The target is a thioesterase domain-containing protein from the fungal family Xylariaceae, and the sequence used may be just one domain of it. The site combines a helical stretch, the edge of a neighboring strand and nearby loops.

Target sequence: MHGGCISTVFDICTTFPLQMISRPGFWQYGGVSRTLNVTYLRPVRVGTTVDIECEVVHAGQRLSSLRGVMRAATTDGTEGPVLAICEHNKANTDPPAPKL

The binder is a nanobody, starting from: QVQLVESGGGLVQAGGSLRLSCAASGRTSDIYYMGWFRQAPGKEREFVAVVNWSGTIRDYAHSVKGRFTISRDNAKNTVYLQMNSLKPEDTAVYYCAVVLKDSPYGLVDYWGQGTQVTVSS

A model of the two together, with the target as the first chain:
């Protein structure tokens, strides 16, 4: 799997946790990436099934920090080796919402 | 148009297991990701897990990694969530979700009606 494909997967997959805490006035449209930093540790070969663990590290009004870890899936239920890690920072693009 | 039918929810004791299913029908050829999101009373909706159309990319929330396994049956357009080592904190309505190929990143295009999972301590 090409490095650009791995980064696209992280871009999409790390955003899912953020979208779920979104609401009108708070990340409603998912924002835009400010940084997408991927560290490639092992090759990801074509046909490899991967498991990704994603987390919102922080989500403020204007900025968010997301994290992802990609591992090879195993057939025996054990945790596979880490293939890549990602730090993904986003900027909220929503119009400002009225505050109380 | 995509229709989603969830099943498999129920009441279970902590440490127990449940398996959720979600069958998609209608215009399913454009499905990019399918998966599960959940909402507990008084809380915001939370990402649980999604899987891509080929089953080769499985994405999990940190809170469920190692306990939950997502899979799909491509012939049936059905996604499954195997939930093991359940905790009271997993109590929520679980919603099936579909993301289409043309959608912006992270936006869910279709939601199921939800199935209740209750984990007693």

Numbering runs sequentially along each chain, not by an antibody scheme. Nothing here was measured: every structure and outcome is a prediction.

At the start, the binder's CDR2 and adjoining framework pair backbone to backbone with the target strand from Val50 to Cys54. CDR1, CDR3 and other framework residues meet the helical stretch. Each variant is made from, and compared with, the template, meaning the best design up to that point.

We begin with G55D+G106I. Binder Gly55 grazes target Thr49, and binder Gly106 makes a backbone hydrogen bond to target Gln19. Modelling suggests unchanged binding. Asp55 forms a backbone hydrogen bond with Thr49, and Ile106 rests on target Ile12 and Phe16. However, binder Ile57 loses target Val50, and binder Arg58 loses its salt bridge to target Asp51. Gains and losses may cancel, and the template stays.

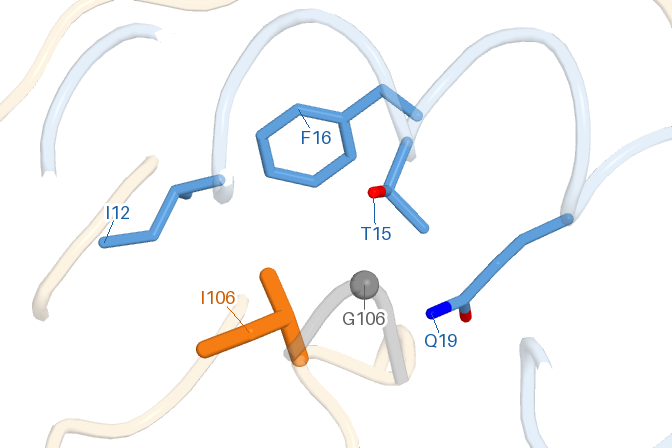
G106I near target Ile12, Phe16 and Gln19, with the old side chain gray, the new one orange and target residues blue. Only one of the repeated predictions is pictured each time, with dashes for its possible hydrogen bonds; only those that persist from model to model count as bonds in the text.

G106Y+V108I changes the same glycine along with binder Val108, which brushes target Gln19 and Met20. This variant is predicted to outbind the template, and replaces it. Tyr106 keeps the Gln19 hydrogen bond and reaches target Ile12, while Ile108 adds its own backbone bond to Gln19. These gains plausibly outweigh a lost salt bridge between binder Glu44 and target Arg23, though neither edit can be credited alone.

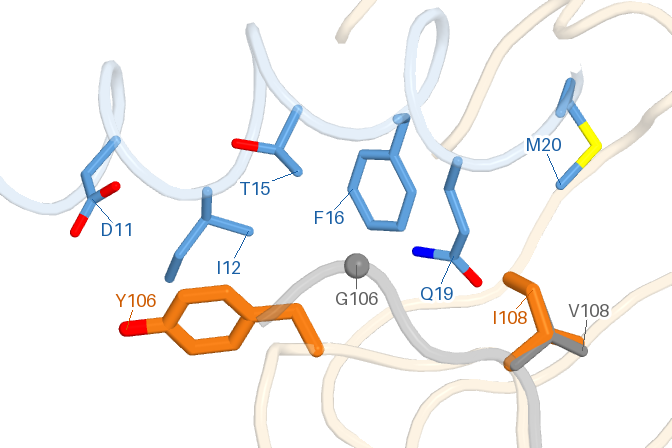
G106Y+V108I beside target Ile12, Phe16, Gln19 and Met20.

W53R replaces a CDR2 tryptophan with no lasting target contact. It is predicted to preserve affinity and is not kept. Arginine finds no partner either, which probably explains why so different a side chain matters so little.

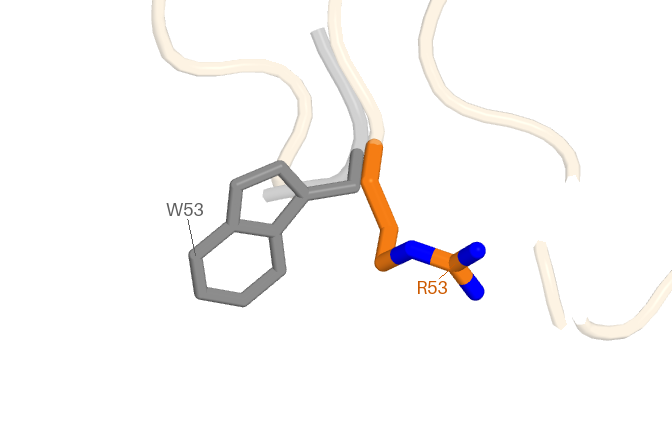
W53R, with no target residue near enough to draw.

In L100F+Y106G, binder Leu100 has no stable contact, while Tyr106 touches target Ile12 and Gln19. Computed binding is about the same, so the template stands. Phe100 stays clear of the target, and Gly106 gives up Ile12 but retains the backbone bond to Gln19. The tyrosine ring may be dispensable, unless Phe100 compensates indirectly.

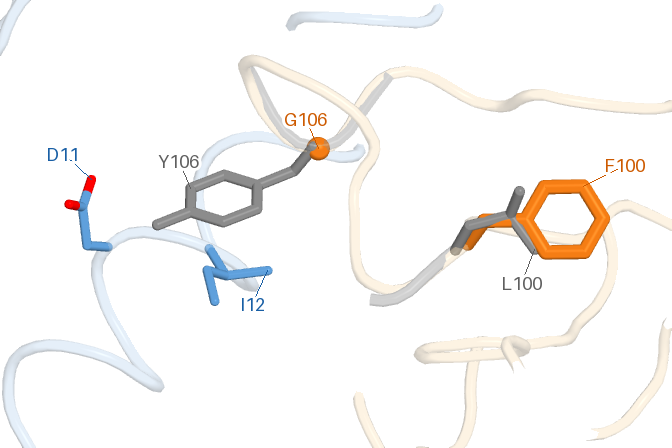
L100F+Y106G, shown with target Asp11 and Ile12.

Y33I+R58I alters two well-connected binder residues. Tyr33 lies against target Ile12, Cys13 and Phe16. Arg58 touches target Thr49, pairs its backbone with Val50 and Ile52, and forms a salt bridge with Asp51. The variant is predicted to fall far below the template. It has no reliable modelled placement, so we cannot read new contacts or divide the blame.

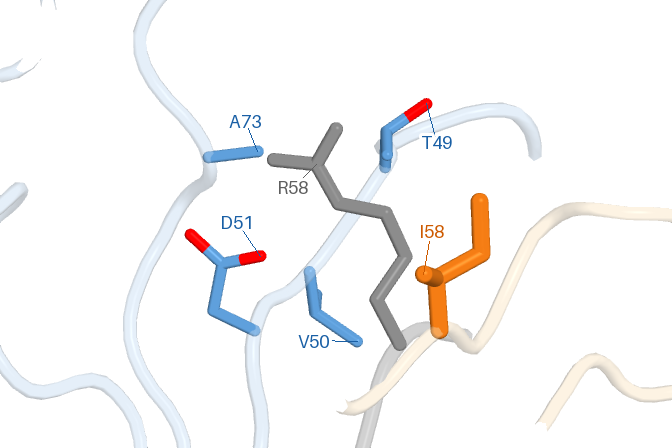
R58I beside target Thr49, Val50 and Asp51.

I57D changes a binder residue nestled against target Val9 and Val50. It is predicted to reduce affinity and is dropped. Aspartate still touches Val9 but loses Val50. The likely cost is placing a charge, which prefers water, against nonpolar side chains.

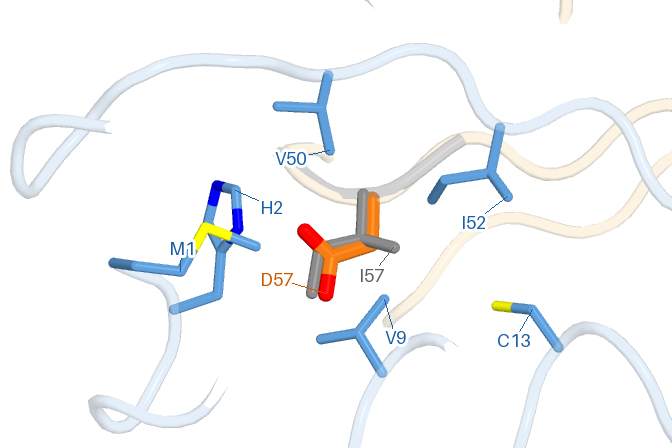
I57D among target Val9, Cys13, Val50 and Ile52.

G55N+I57K edits that isoleucine together with binder Gly55, which only skims target Thr49. Modelling suggests much poorer binding, with no trustworthy pose. Lysine may suit the two target valines as badly as aspartate does, but Asn55 could also contribute.

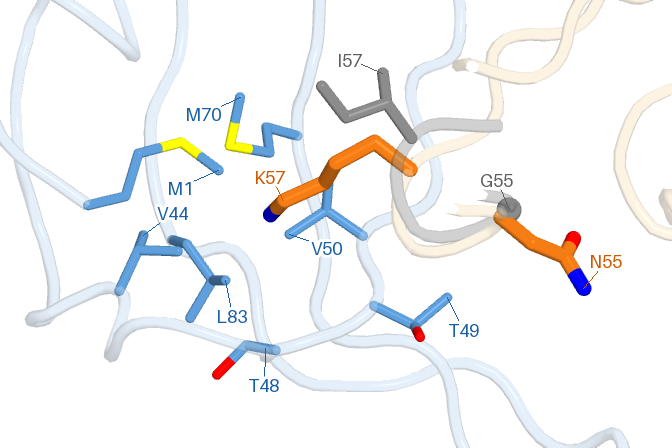
G55N+I57K overlaid on the template's pose, near target Thr48, Thr49 and Val50.

Y33H+D59T changes binder Tyr33, on target Ile12, Cys13 and Phe16, and binder Asp59, on Cys13. The variant is expected to match the template, which stays. His33 holds only Phe16, and binder Val99 loses that residue, but Thr59 touches both Cys13 and target Cys54. A smaller ring may suffice at 33, or threonine may offset the loss.

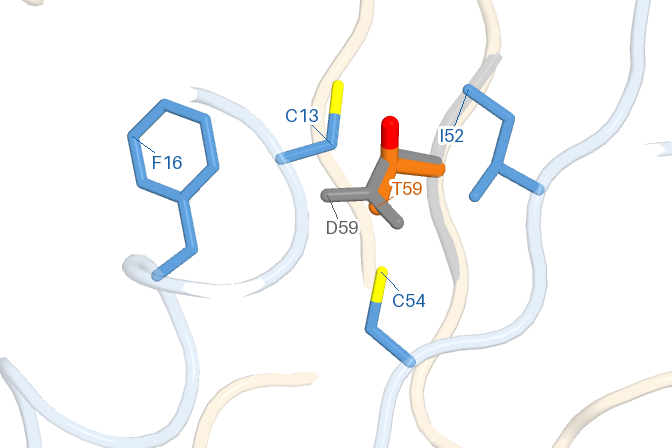
D59T with target Cys13, Phe16, Ile52 and Cys54.

In T56S+L107F, binder Thr56 shares a backbone hydrogen bond with target Val50, and binder Leu107 leans on target Gln19. The pair is predicted to preserve affinity and is not adopted. Ser56 keeps the bond, as we might expect of a main-chain interaction. Phe107 adds target Tyr29 to Gln19, with no evident benefit.

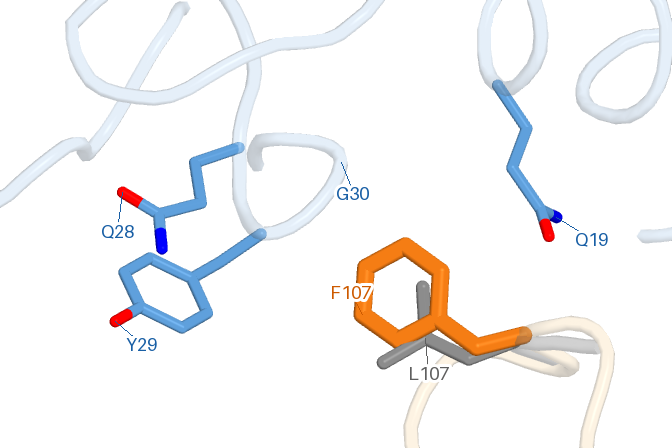
L107F near target Gln19, Gln28 and Tyr29.

V50R replaces the binder's own Val50, which sits against target Phe16. Modelling suggests far poorer binding, and the complex no longer settles into a dependable arrangement. A long, charged side chain probably cannot fit where a small hydrophobic one meets the ring.

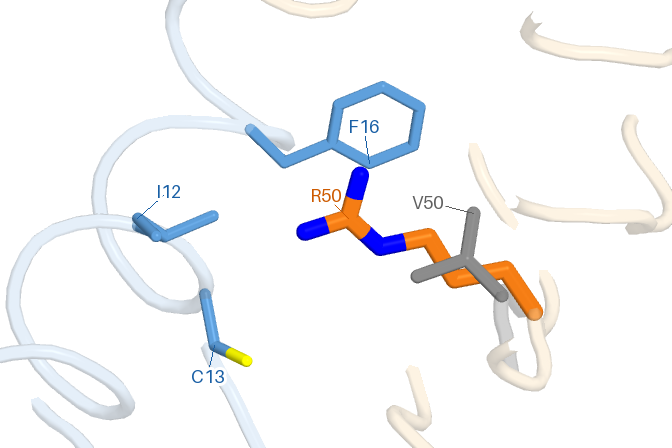
V50R facing target Ile12, Cys13 and Phe16.

R58L edits only binder Arg58, which lies along the target strand and bridges to Asp51. The variant is predicted to underperform the template by a wide margin, and its placement is uncertain. Leucine could in principle make the same backbone bonds, so the arginine side chain seems to help hold the pairing.

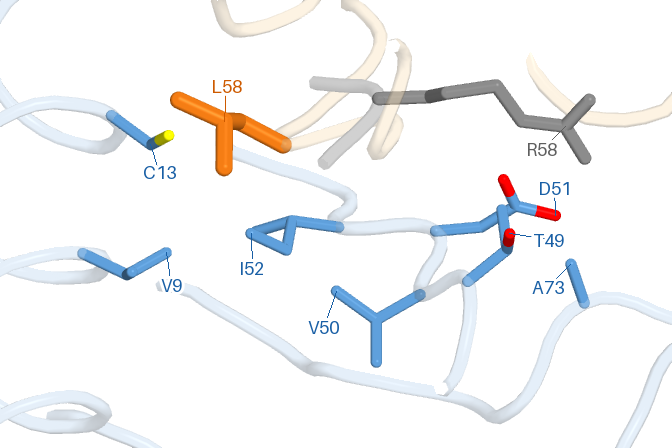
R58L overlaid on the template's pose, by target Thr49, Val50, Asp51 and Ile52.

Y106F+L107M alters binder Tyr106, on target Ile12 and Gln19, and Leu107, also on Gln19. Predicted affinity is preserved, and the template remains. Phe106 keeps both contacts, suggesting that the hydroxyl is unnecessary here. Met107 only brushes target Gln19, Gln28 and Tyr29.

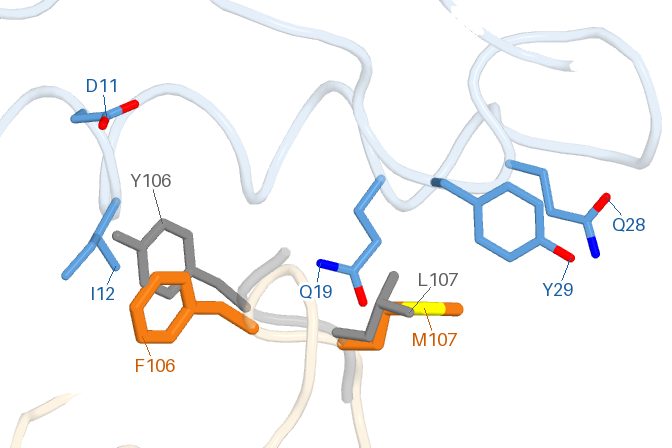
Y106F+L107M with target Ile12, Gln19, Gln28 and Tyr29.

Y33T+L107R takes binder Tyr33 from target Ile12, Cys13 and Phe16, and binder Leu107 from Gln19. Modelling suggests much weaker binding. Thr33 scarcely reaches Phe16, and Arg107 grazes target Gln19, Gln28 and Tyr29. Binder Arg45 loses target Met20 and binder Ile108 loses its Gln19 bond, although binder Lys65 gains a salt bridge to target Glu53. Losing the ring at 33 is a plausible cause, but the edits are not separated.

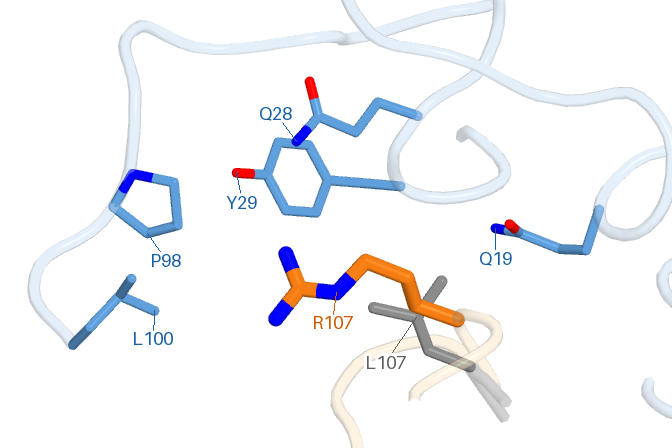
L107R near target Gln19, Gln28 and Tyr29.

D59E+L107E changes binder Asp59, on target Cys13, and again Leu107, on Gln19. The variant is expected to equal the template and is not kept. Glu59 extends to target Ile52 and Cys54, while Glu107 makes only glancing contact. The bridge from binder Lys65 to Glu53 appears again, but binder Tyr60 loses target Asp51 and its backbone bond to Cys54. The exchange seems roughly even.

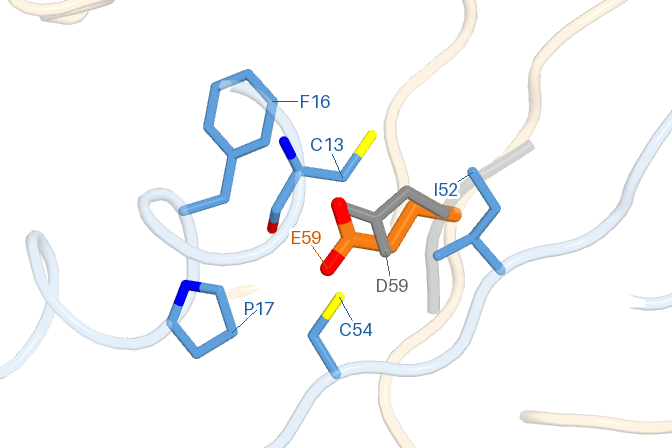
D59E among target Cys13, Phe16, Ile52 and Cys54.

R58S puts a small polar residue in place of binder Arg58, the partner of target Asp51. It is predicted to reduce affinity sharply, leaving no credible pose. Polarity alone seems insufficient, which points to arginine's charge or reach. The salt bridge may not be the whole story, since G55D+G106I loses it without a net predicted cost.

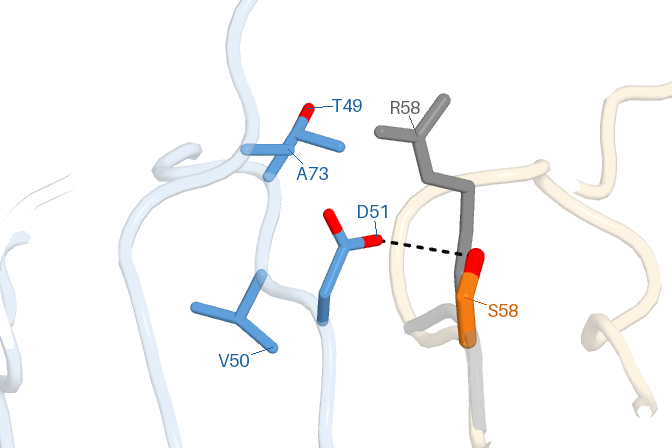
R58S next to target Thr49, Val50 and Asp51.

I108T edits binder Ile108, whose backbone bonds to target Gln19. Modelling suggests better binding, and this variant becomes the template. Thr108 itself has no lasting target contact. Instead, binder Glu44 meets target Ile21 and regains Arg23, and binder Arg45 hydrogen-bonds to the backbone of target Met20. Meanwhile binder Tyr33 loses target Ile12 and Phe16, and binder Tyr105 loses target Tyr29. The benefit seems indirect, perhaps from a shift in how the nanobody sits.

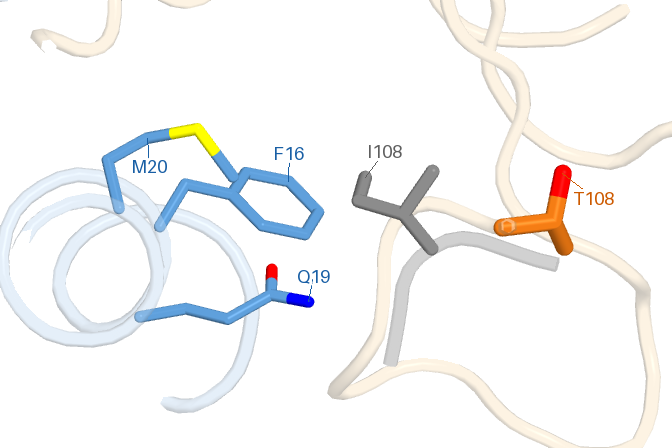
I108T near target Phe16, Gln19 and Met20.

In L100F+Y106F, binder Leu100 is still out of contact, while Tyr106 now lies against target Gln19 and Tyr29 and hydrogen-bonds to the latter's backbone. The variant is predicted to outbind the template and is carried forward. Phe100 makes no stable contact and Phe106 merely grazes Gln19, but binder Arg45 gains a bond to the backbone of target Ser22. The edited residues' contacts do not explain the gain, and neither edit is tested alone.

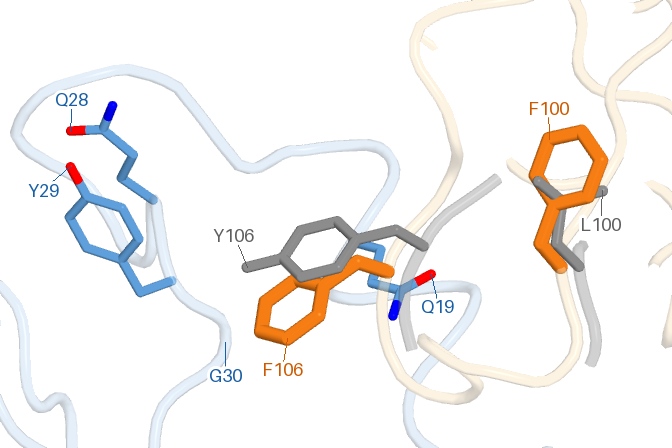
L100F+Y106F with target Gln19, Gln28 and Tyr29.

That variant is the best overall. It differs from the start by L100F+G106F+V108T and is predicted to bind far better, with a confidently modelled interface in which binder Tyr33 again touches target Ile12, Cys13 and Phe16.

Final sequence: QVQLVESGGGLVQAGGSLRLSCAASGRTSDIYYMGWFRQAPGKEREFVAVVNWSGTIRDYAHSVKGRFTISRDNAKNTVYLQMNSLKPEDTAVYYCAVVFKDSPYFLTDYWGQGTQVTVSS

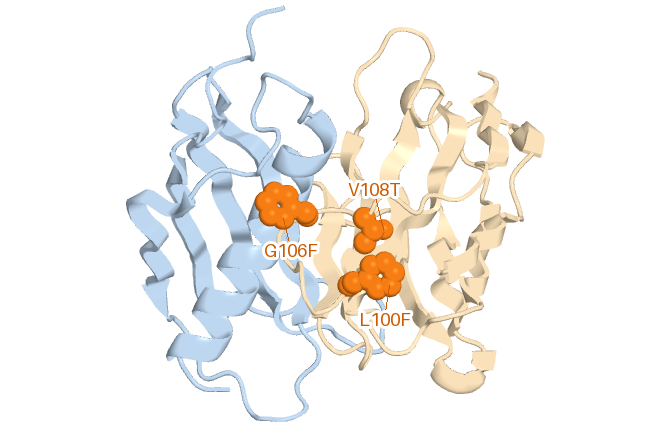
The whole final complex, with the target pale blue, the binder pale orange and side chains that differ from the start as orange spheres.

What does this target want? The predictions favor a binder that pairs its backbone with the target strand through positions 56, 58, 60 and 62. They favor arginine at 58, opposite target Asp51, and a nonpolar side chain such as isoleucine at 57, against target Val9 and Val50. Over the helical stretch, they favor a small hydrophobic residue at binder position 50 and probably a ring at 33, both on target Phe16. Binder Phe37 and Phe47 cover target Met20 in the final model, and binder Glu44 and Arg45 add polar links nearby, though none of these four was varied.

CDR3 offers more freedom. The favored combination is threonine at 108 with phenylalanines at 100 and 106, apparently acting indirectly. Binder positions 53, 56, 59 and 107 also accept some substitutions with little predicted effect. The changes to avoid are replacing Arg58, putting charge at binder positions 50 or 57 and, less certainly, removing the ring at 33.